Interviewer: How does a nanobody hold a patch that is mostly greasy strand, yet has polar backbone and a few charged side chains showing through? The target is a sporulation protein from a Leptospiraceae bacterium, possibly one domain of it. Residues are numbered sequentially along each chain.

Target sequence: MSLMDSFKSMVGKGLPKVEVKLKKTEAAVLESVKGMATITGGEYPVEIEKIVLYMQTLEENVETSKTHESSSKVGTITFNDYALEVGETIELPFQIKIPKSNLLTSTAIKNFVKVHLSISGQDTFGVCEIKII

Starting nanobody: QVQLVQSGGGLVQAGGSLRLSCAASVRGAVLIKMGWYRQAPGKQRELVADIWSYGLTNYADSGKGRFTISRDNAKNTVYLQMNRLKPEDTAVYYCHALKIYGKLLEAWGQGTQVTVSS

Here is the predicted structure of the unmutated complex.
């Protein structure tokens, strides 16, 4: 196995999986929403540094079909070098408050709750769509 | 395993104040949420307030505006400041913590009596 093949097999592979579920998929600004992140270890152990909760907004320009992405941090959970083992599952409950400035969902605007996993290797994340009204 | 050591509480006259404290003795655990529940005689245990490690708080209506929850993450300690106490606040108050250590686990303090005399 060449060094390049070993490197390619590590990139985009074996990362932890982050699944995000919400107690409700529609909320107003300033409303609290509860959810669960299920984090499953990948093909090699990693150390979790932190988990960051975001509201993520995708805006589509209908004239150009280009998408603009923005994010607002709504929480951070700091770990003390938590070792996530191969295949280990963590269930992480969370609560967020929708920022007052969060854009409302429309034909051109989609909103997501994003759970970002900062680890000793390449970071990963999961998302769950939510309608902001 | 998390042990929660409660302090504070006692007897106070209506209109008075008390501060409850709860320190967690932990190693390698992440305390993602801490809070306070209470149970009056003949009633079910109910949430008073809780606070996430990132500072988001929830308050039950019964204490909203009078009670303030805070936490010191460096000390793994949660506090409940209770002002303008009423006889209806008389209950056993329990510290609660939600932790991650491979699994999501709950821990409870042993409880402390708060008695508010009229």

Designer: It needs greasy side chains over the grease, and polar groups where the strands offer hydrogen bonds. The binding labels here come from interface scores on predicted structures, not from measurements. In the starting model, the binder's W52, Y54, L56 and N58 (CDR2) all meet the target's Q95 or its neighbors, while CDR1 and CDR3 cover F79, Y82, I90, L92 and P93.

Interviewer: The first step pairs G28->L in CDR1 with S53->W in CDR2. What do the old residues touch?

Designer: G28 has no steady target contact, and S53 only grazes the target's T76 and I77. The pair ranks far lower than the baseline, which stays as it is. The model no longer settles on a trustworthy placement, so there are no new contacts to read. Perhaps two large side chains are hard to fit where small ones sat.

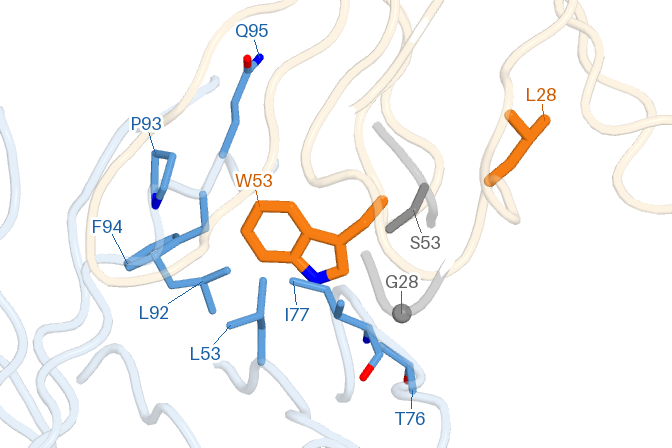
Close-up of binder edits S53->W and G28->L on the earlier pose, near target L53, I77, P93 and Q95; old side chains are gray, new ones orange and target residues blue. Throughout, dashed lines are the polar contacts of just the one model drawn; the discussion ignores those that don't recur across predictions.

Interviewer: Next come N58->H in CDR2, and Y101->R and L104->P in CDR3.

Designer: N58 hydrogen-bonds to target Q95, Y101 lightly touches Y82, and L104 packs against P93. Together the edits are predicted to be strongly deleterious, and again no reliable pose emerges. Proline is smaller than leucine and may cover P93 less well, but the step can't separate the three.

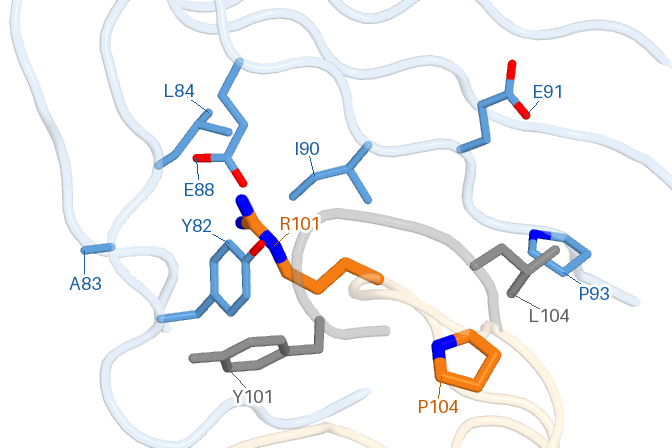
Close-up of binder edits Y101->R and L104->P on the earlier pose, near target Y82, E88 and P93.

Interviewer: Now Y54->S in CDR2 with I100->R in CDR3. What is at stake?

Designer: Y54 lies against target L53, G75, T76 and I77, and its side chain hydrogen-bonds to the backbone of Q95. I100 packs on I90 and L92. The double edit ranks far lower, with no dependable placement. A likely reason is lost greasy cover: serine is small and polar, and arginine is charged.

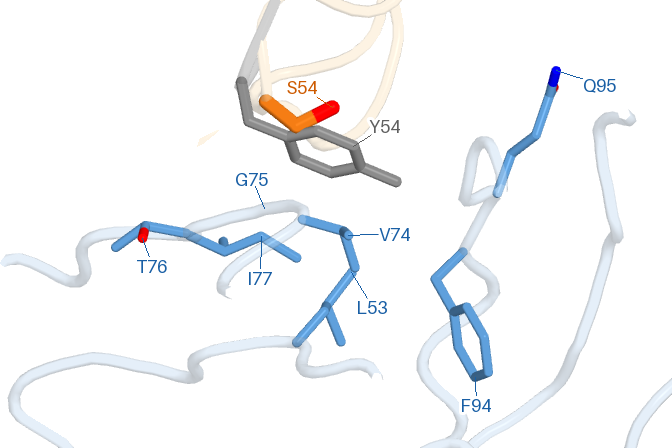
Close-up of binder edit Y54->S on the earlier pose, near target L53, T76, I77 and Q95.

Interviewer: Two neighbors in CDR3 follow: Y101->N and G102->R.

Designer: Y101 merely grazes Y82, while G102 uses its backbone to hydrogen-bond to Y82. This step, too, is predicted to be strongly deleterious. The binder shifts: R102 forms a salt bridge with target E47 and a backbone-to-backbone hydrogen bond with A83, and N101 holds nothing steadily. I32 trades L92 and P93 for F79, and V30 loses F79. The new salt bridge apparently doesn't repay the move.

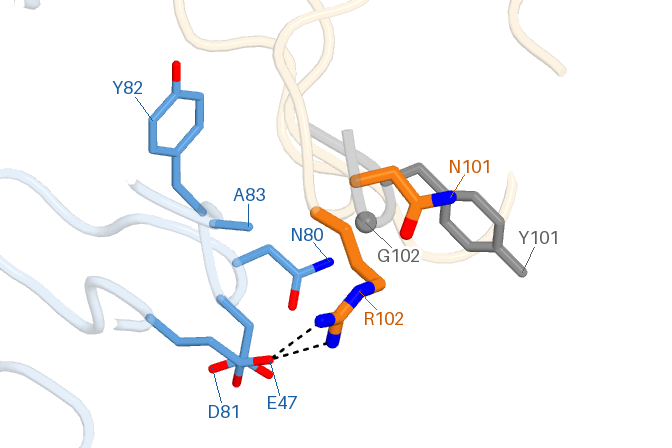
Close-up of binder edits G102->R and Y101->N, with the old binder laid onto the new pose, near target E47, Y82 and A83.

Interviewer: Then a run of three in CDR3: I100->S, Y101->R and G102->Y.

Designer: The old contacts are I100 on I90 and L92, Y101 lightly on Y82, and G102's backbone bond to Y82. The trio ranks far below the baseline. The pose moves again, leaving S100 brushing T78, F79 and N80, R101 against N80, and Y102 in a backbone-to-backbone hydrogen bond with A83. Small, polar serine probably can't replace isoleucine's greasy contact.

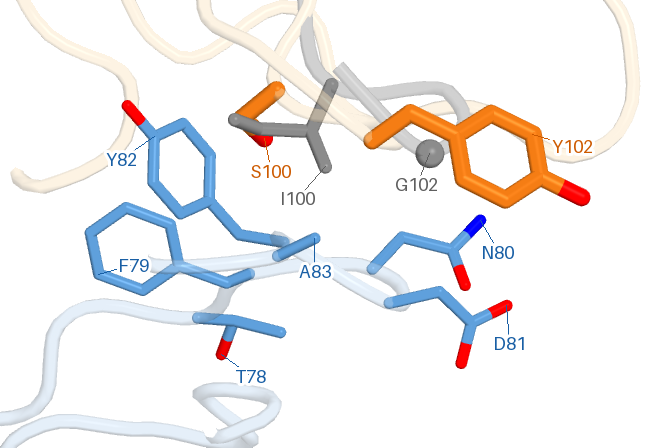
Close-up of binder edits I100->S and G102->Y, with the old binder laid onto the new pose, near target F79, N80, Y82 and A83.

Interviewer: G102->R returns, this time with V30->M in CDR1.

Designer: V30 packs on target F79, and G102 still offers its backbone to Y82. This pair ranks higher, so both edits carry forward into a new baseline. M30 now reaches I77, T78 and F79. R102 keeps the backbone bond to Y82, packs on Y82 and E88, forms a salt bridge with E88 and hydrogen-bonds to the backbone of A83. The added contacts plausibly help, though neither edit can claim the credit.

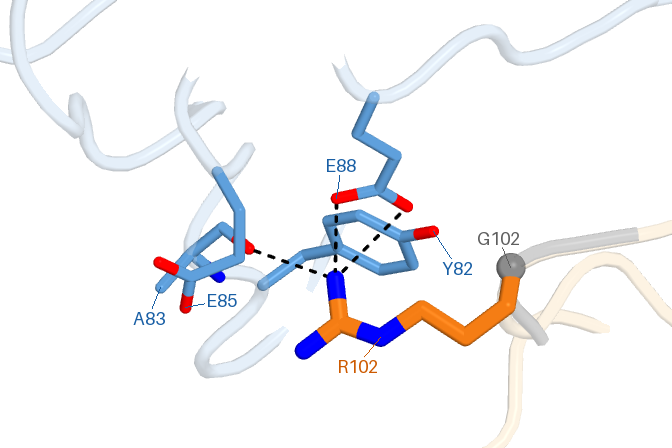
Close-up of binder edit G102->R near target Y82, A83, E85 and E88.

Interviewer: On that baseline, S53->D and Y54->D, side by side in CDR2?

Designer: S53 grazes T76 and I77; Y54 still has its broad contact and its bond to the Q95 backbone. The edits are predicted to be strongly deleterious, with no pose to trust. Two negative charges probably suit this largely greasy stretch poorly.

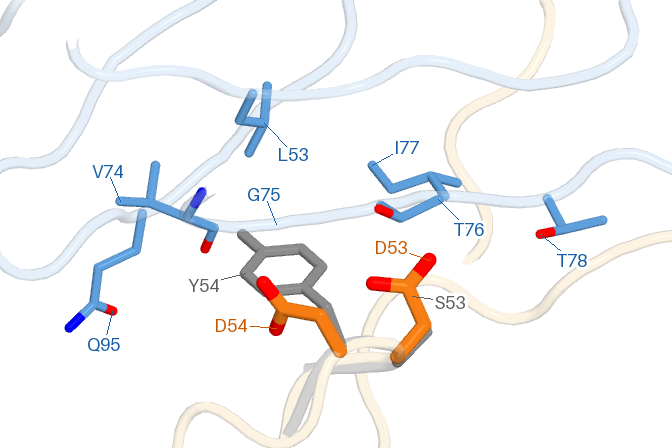
Close-up of binder edits Y54->D and S53->D on the earlier pose, near target L53, T76, I77 and Q95.

Interviewer: What about S53->Y with N58->L?

Designer: S53 makes only that light touch on T76 and I77, while N58 hydrogen-bonds to Q95. The pair ranks far lower, and the placement is lost. Leucine's side chain can't hydrogen-bond to Q95, which may be part of the cost.

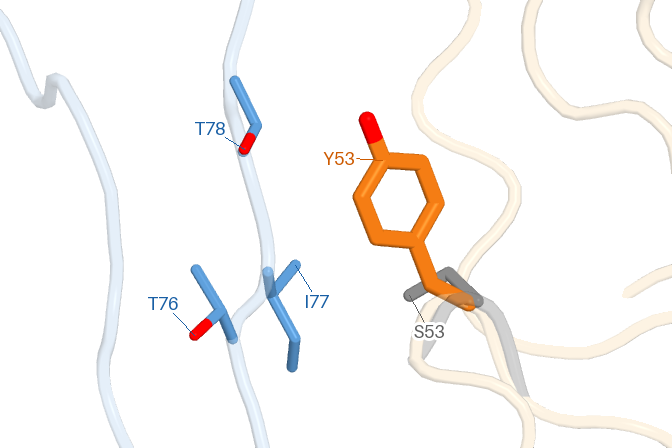
Close-up of binder edit S53->Y on the earlier pose, near target T76, I77 and T78.

Interviewer: Three more: W52->L in CDR2, with I100->V and R102->Y in CDR3.

Designer: W52 packs on target P93, F94 and Q95 and hydrogen-bonds to Q95. In this baseline I100 packs on L92 alone, and R102 has its salt bridge with E88. The set falls far below the baseline without a reliable pose. Uncharged tyrosine can't keep that salt bridge, but any of the three edits could be responsible.

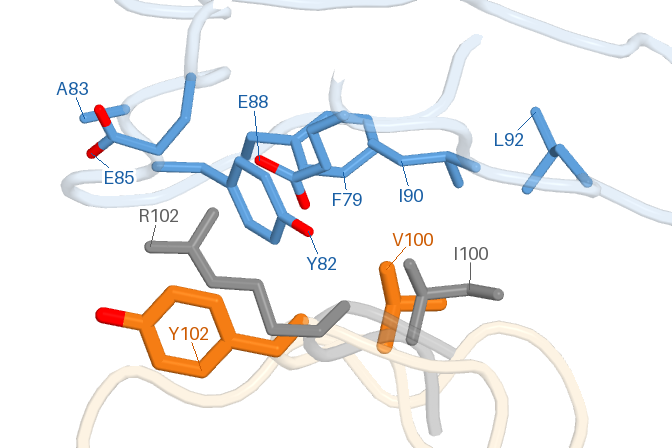
Close-up of binder edits R102->Y and I100->V on the earlier pose, near target Y82, E88, I90 and L92.

Interviewer: W52 changes again, to H, alongside L56->M and Y101->W.

Designer: Besides W52's contacts, L56 packs on Q95, I96 and K97, and Y101 grazes Y82. The prediction is strongly deleterious, again with no trustworthy placement. Histidine is smaller and more polar than tryptophan, so it likely covers P93 and F94 less well.

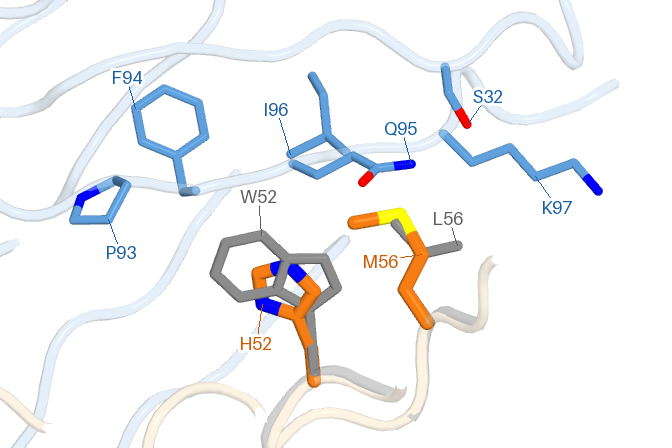
Close-up of binder edits W52->H and L56->M on the earlier pose, near target P93, F94, Q95 and K97.

Interviewer: And W52->M with L104->S?

Designer: Both old residues pack on P93, and W52 also holds F94 and Q95. The double edit ranks far lower, and the model finds no firm pose. Methionine lacks tryptophan's broad aromatic surface, and serine is small and polar, so P93 probably loses cover from both sides.

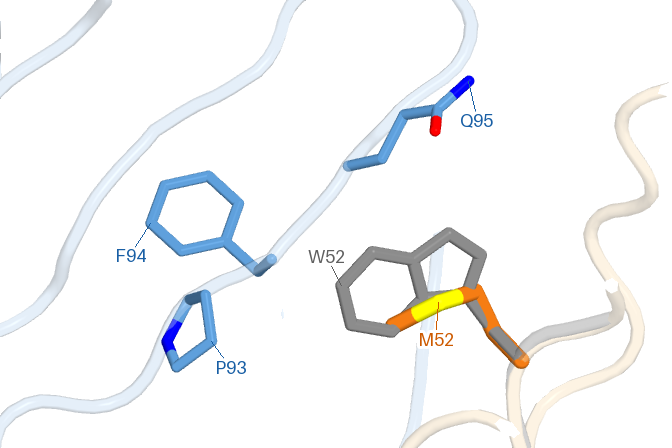
Close-up of binder edit W52->M on the earlier pose, near target P93, F94 and Q95.

Interviewer: The next step takes Y54->K, I100->V and Y101->L.

Designer: Y54 covers L53, G75, T76 and I77 and bonds to the Q95 backbone; I100 packs on L92; Y101 grazes Y82. Together the edits are predicted to be strongly deleterious, and no pose holds. Lysine puts a positive charge where an aromatic ring met mostly uncharged residues, a plausible part of the loss.

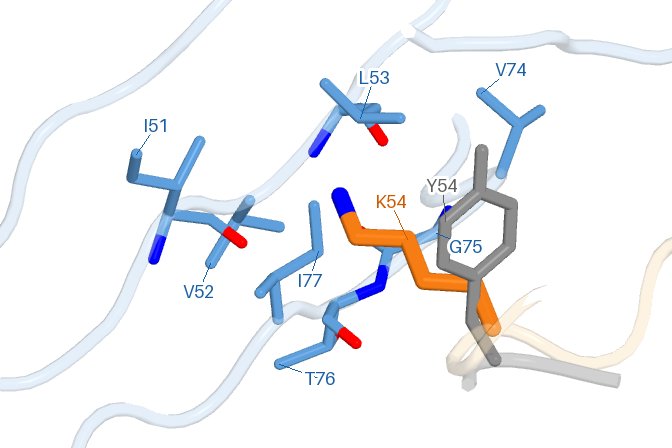
Close-up of binder edit Y54->K on the earlier pose, near target L53, G75, T76 and I77.

Interviewer: Y54->L keeps that position greasy. It comes with L104->N.

Designer: The old pair gives Y54's contacts plus L104's packing on P93. The step still ranks far lower, this time with a readable pose. L54 packs on L53, T76, I77, L92 and F94, and its backbone pairs with that of Q95. N104 has no steady contact, I32 loses P93, and W52 loses F94. Grease at 54 doesn't seem to be enough here, though N104 may share the blame.

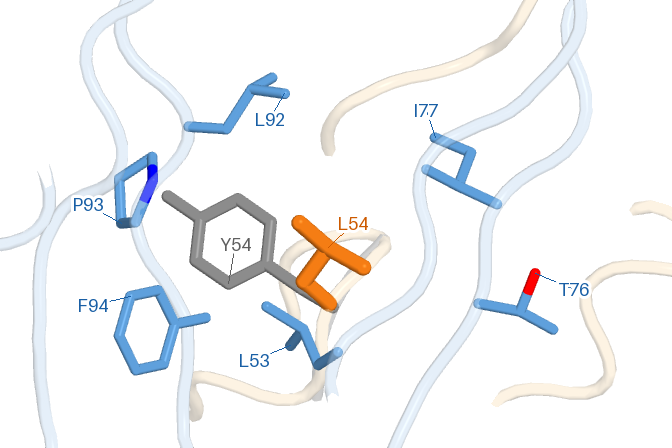
Close-up of binder edit Y54->L, with the old binder laid onto the new pose, near target L53, I77, L92 and F94.

Interviewer: I32->N in CDR1 and R102->T in CDR3?

Designer: I32 packs on L92 and P93, and R102 holds E88, Y82 and the A83 backbone. The pair ranks far below the baseline, with no dependable placement. Polar asparagine is probably a poor match for L92 and P93, and threonine has no charge to offer E88.

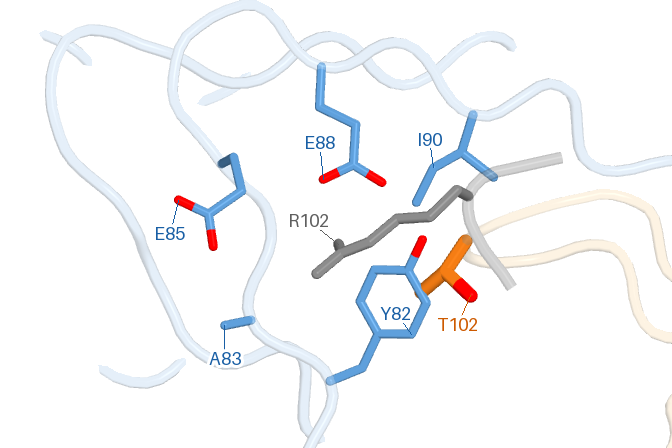
Close-up of binder edit R102->T on the earlier pose, near target Y82, A83, E85 and E88.

Interviewer: Now M30->V, K99->Y and R102->G.

Designer: M30 packs on I77, T78 and F79, K99 has no steady contact, and R102 has the E88 salt bridge. The trio ranks higher and becomes the baseline. Two edits restore starting residues, so only Y99 differs from the starting design. V30 packs on F79 and Y82, G102 keeps its backbone bond to Y82, and I100 gains F79 and Y82 but loses L92. Y99 itself touches nothing steadily, so the contacts don't explain the gain.

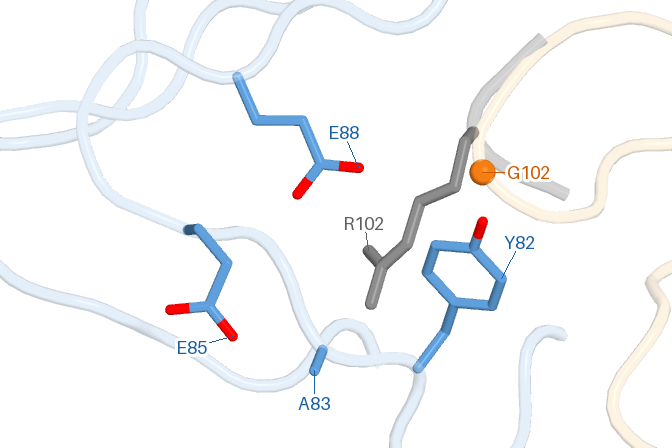
Close-up of binder edit R102->G near target Y82, A83, E85 and E88.

Interviewer: From there, G28->S, I32->A and Y101->R?

Designer: G28 and Y101 each graze Y82, and I32 packs on L92. The set is predicted to be strongly deleterious. S28 and A32 have no steady contact, R101 still only grazes Y82, and V30 loses Y82, although I100 regains L92. Alanine is probably too small to do isoleucine's job.

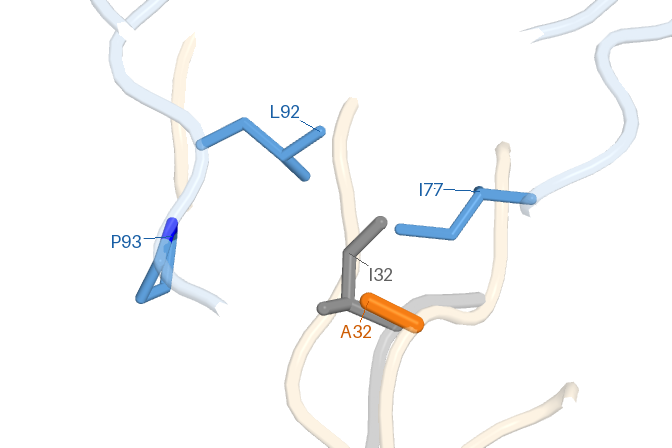
Close-up of binder edit I32->A near target I77, L92 and P93.

Interviewer: And Y54->G, Y101->L and L104->I?

Designer: Y54 has its usual contacts, Y101 grazes Y82, and L104 packs on P93. This step ranks far lower, and the pose is lost. Glycine has no side chain to cover L53 and I77 or to reach the Q95 backbone, which likely hurts.

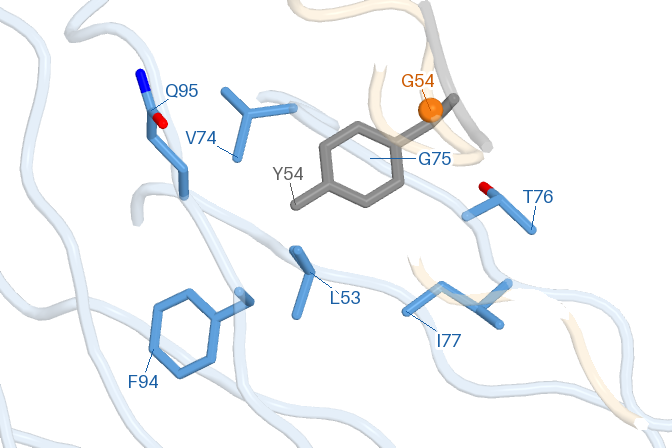
Close-up of binder edit Y54->G on the earlier pose, near target L53, T76, I77 and Q95.

Interviewer: Which design stands at the end?

Designer: The one with V30, Y99 and G102. It ranks far higher than the starting design, and K99->Y is the only difference between them, so that comparison isolates the edit. Why it helps remains unexplained.

Final design: QVQLVQSGGGLVQAGGSLRLSCAASVRGAVLIKMGWYRQAPGKQRELVADIWSYGLTNYADSGKGRFTISRDNAKNTVYLQMNRLKPEDTAVYYCHALYIYGKLLEAWGQGTQVTVSS

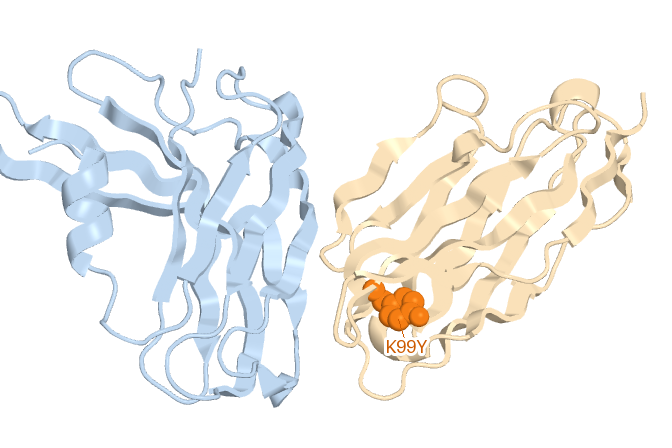
The whole final complex, with the target pale blue, the binder pale orange and the side chain that differs from the start shown as orange spheres.

Interviewer: So what does this target want from a binder?

Designer: The predictions favor a broad aromatic at 52 over P93 and F94, and tyrosine at 54, which joins greasy contact to a hydrogen bond with the Q95 backbone. Every replacement tried at either position sits in a losing step. They also favor N58 for its bond to Q95, and greasy residues at 32, 56, 100 and 104 facing L92, the Q95 to K97 stretch, F79 with Y82 and I90, and P93.

Position 30 accepts valine or methionine. At 102, glycine's backbone bond to Y82 suffices; arginine can add a salt bridge with E88, but beside N101 it goes with a shifted pose. Tyrosine at 99 is the clearest gain.

What to avoid is charge or lost bulk at 54, polar or shrunken side chains at 32 and 100, and large or charged ones at 53. Most of these edits came in groups, so each warning is a leaning, not a proven single effect. Even mild swaps, such as I100->V or L104->I, appear only in losing groups and remain untested alone.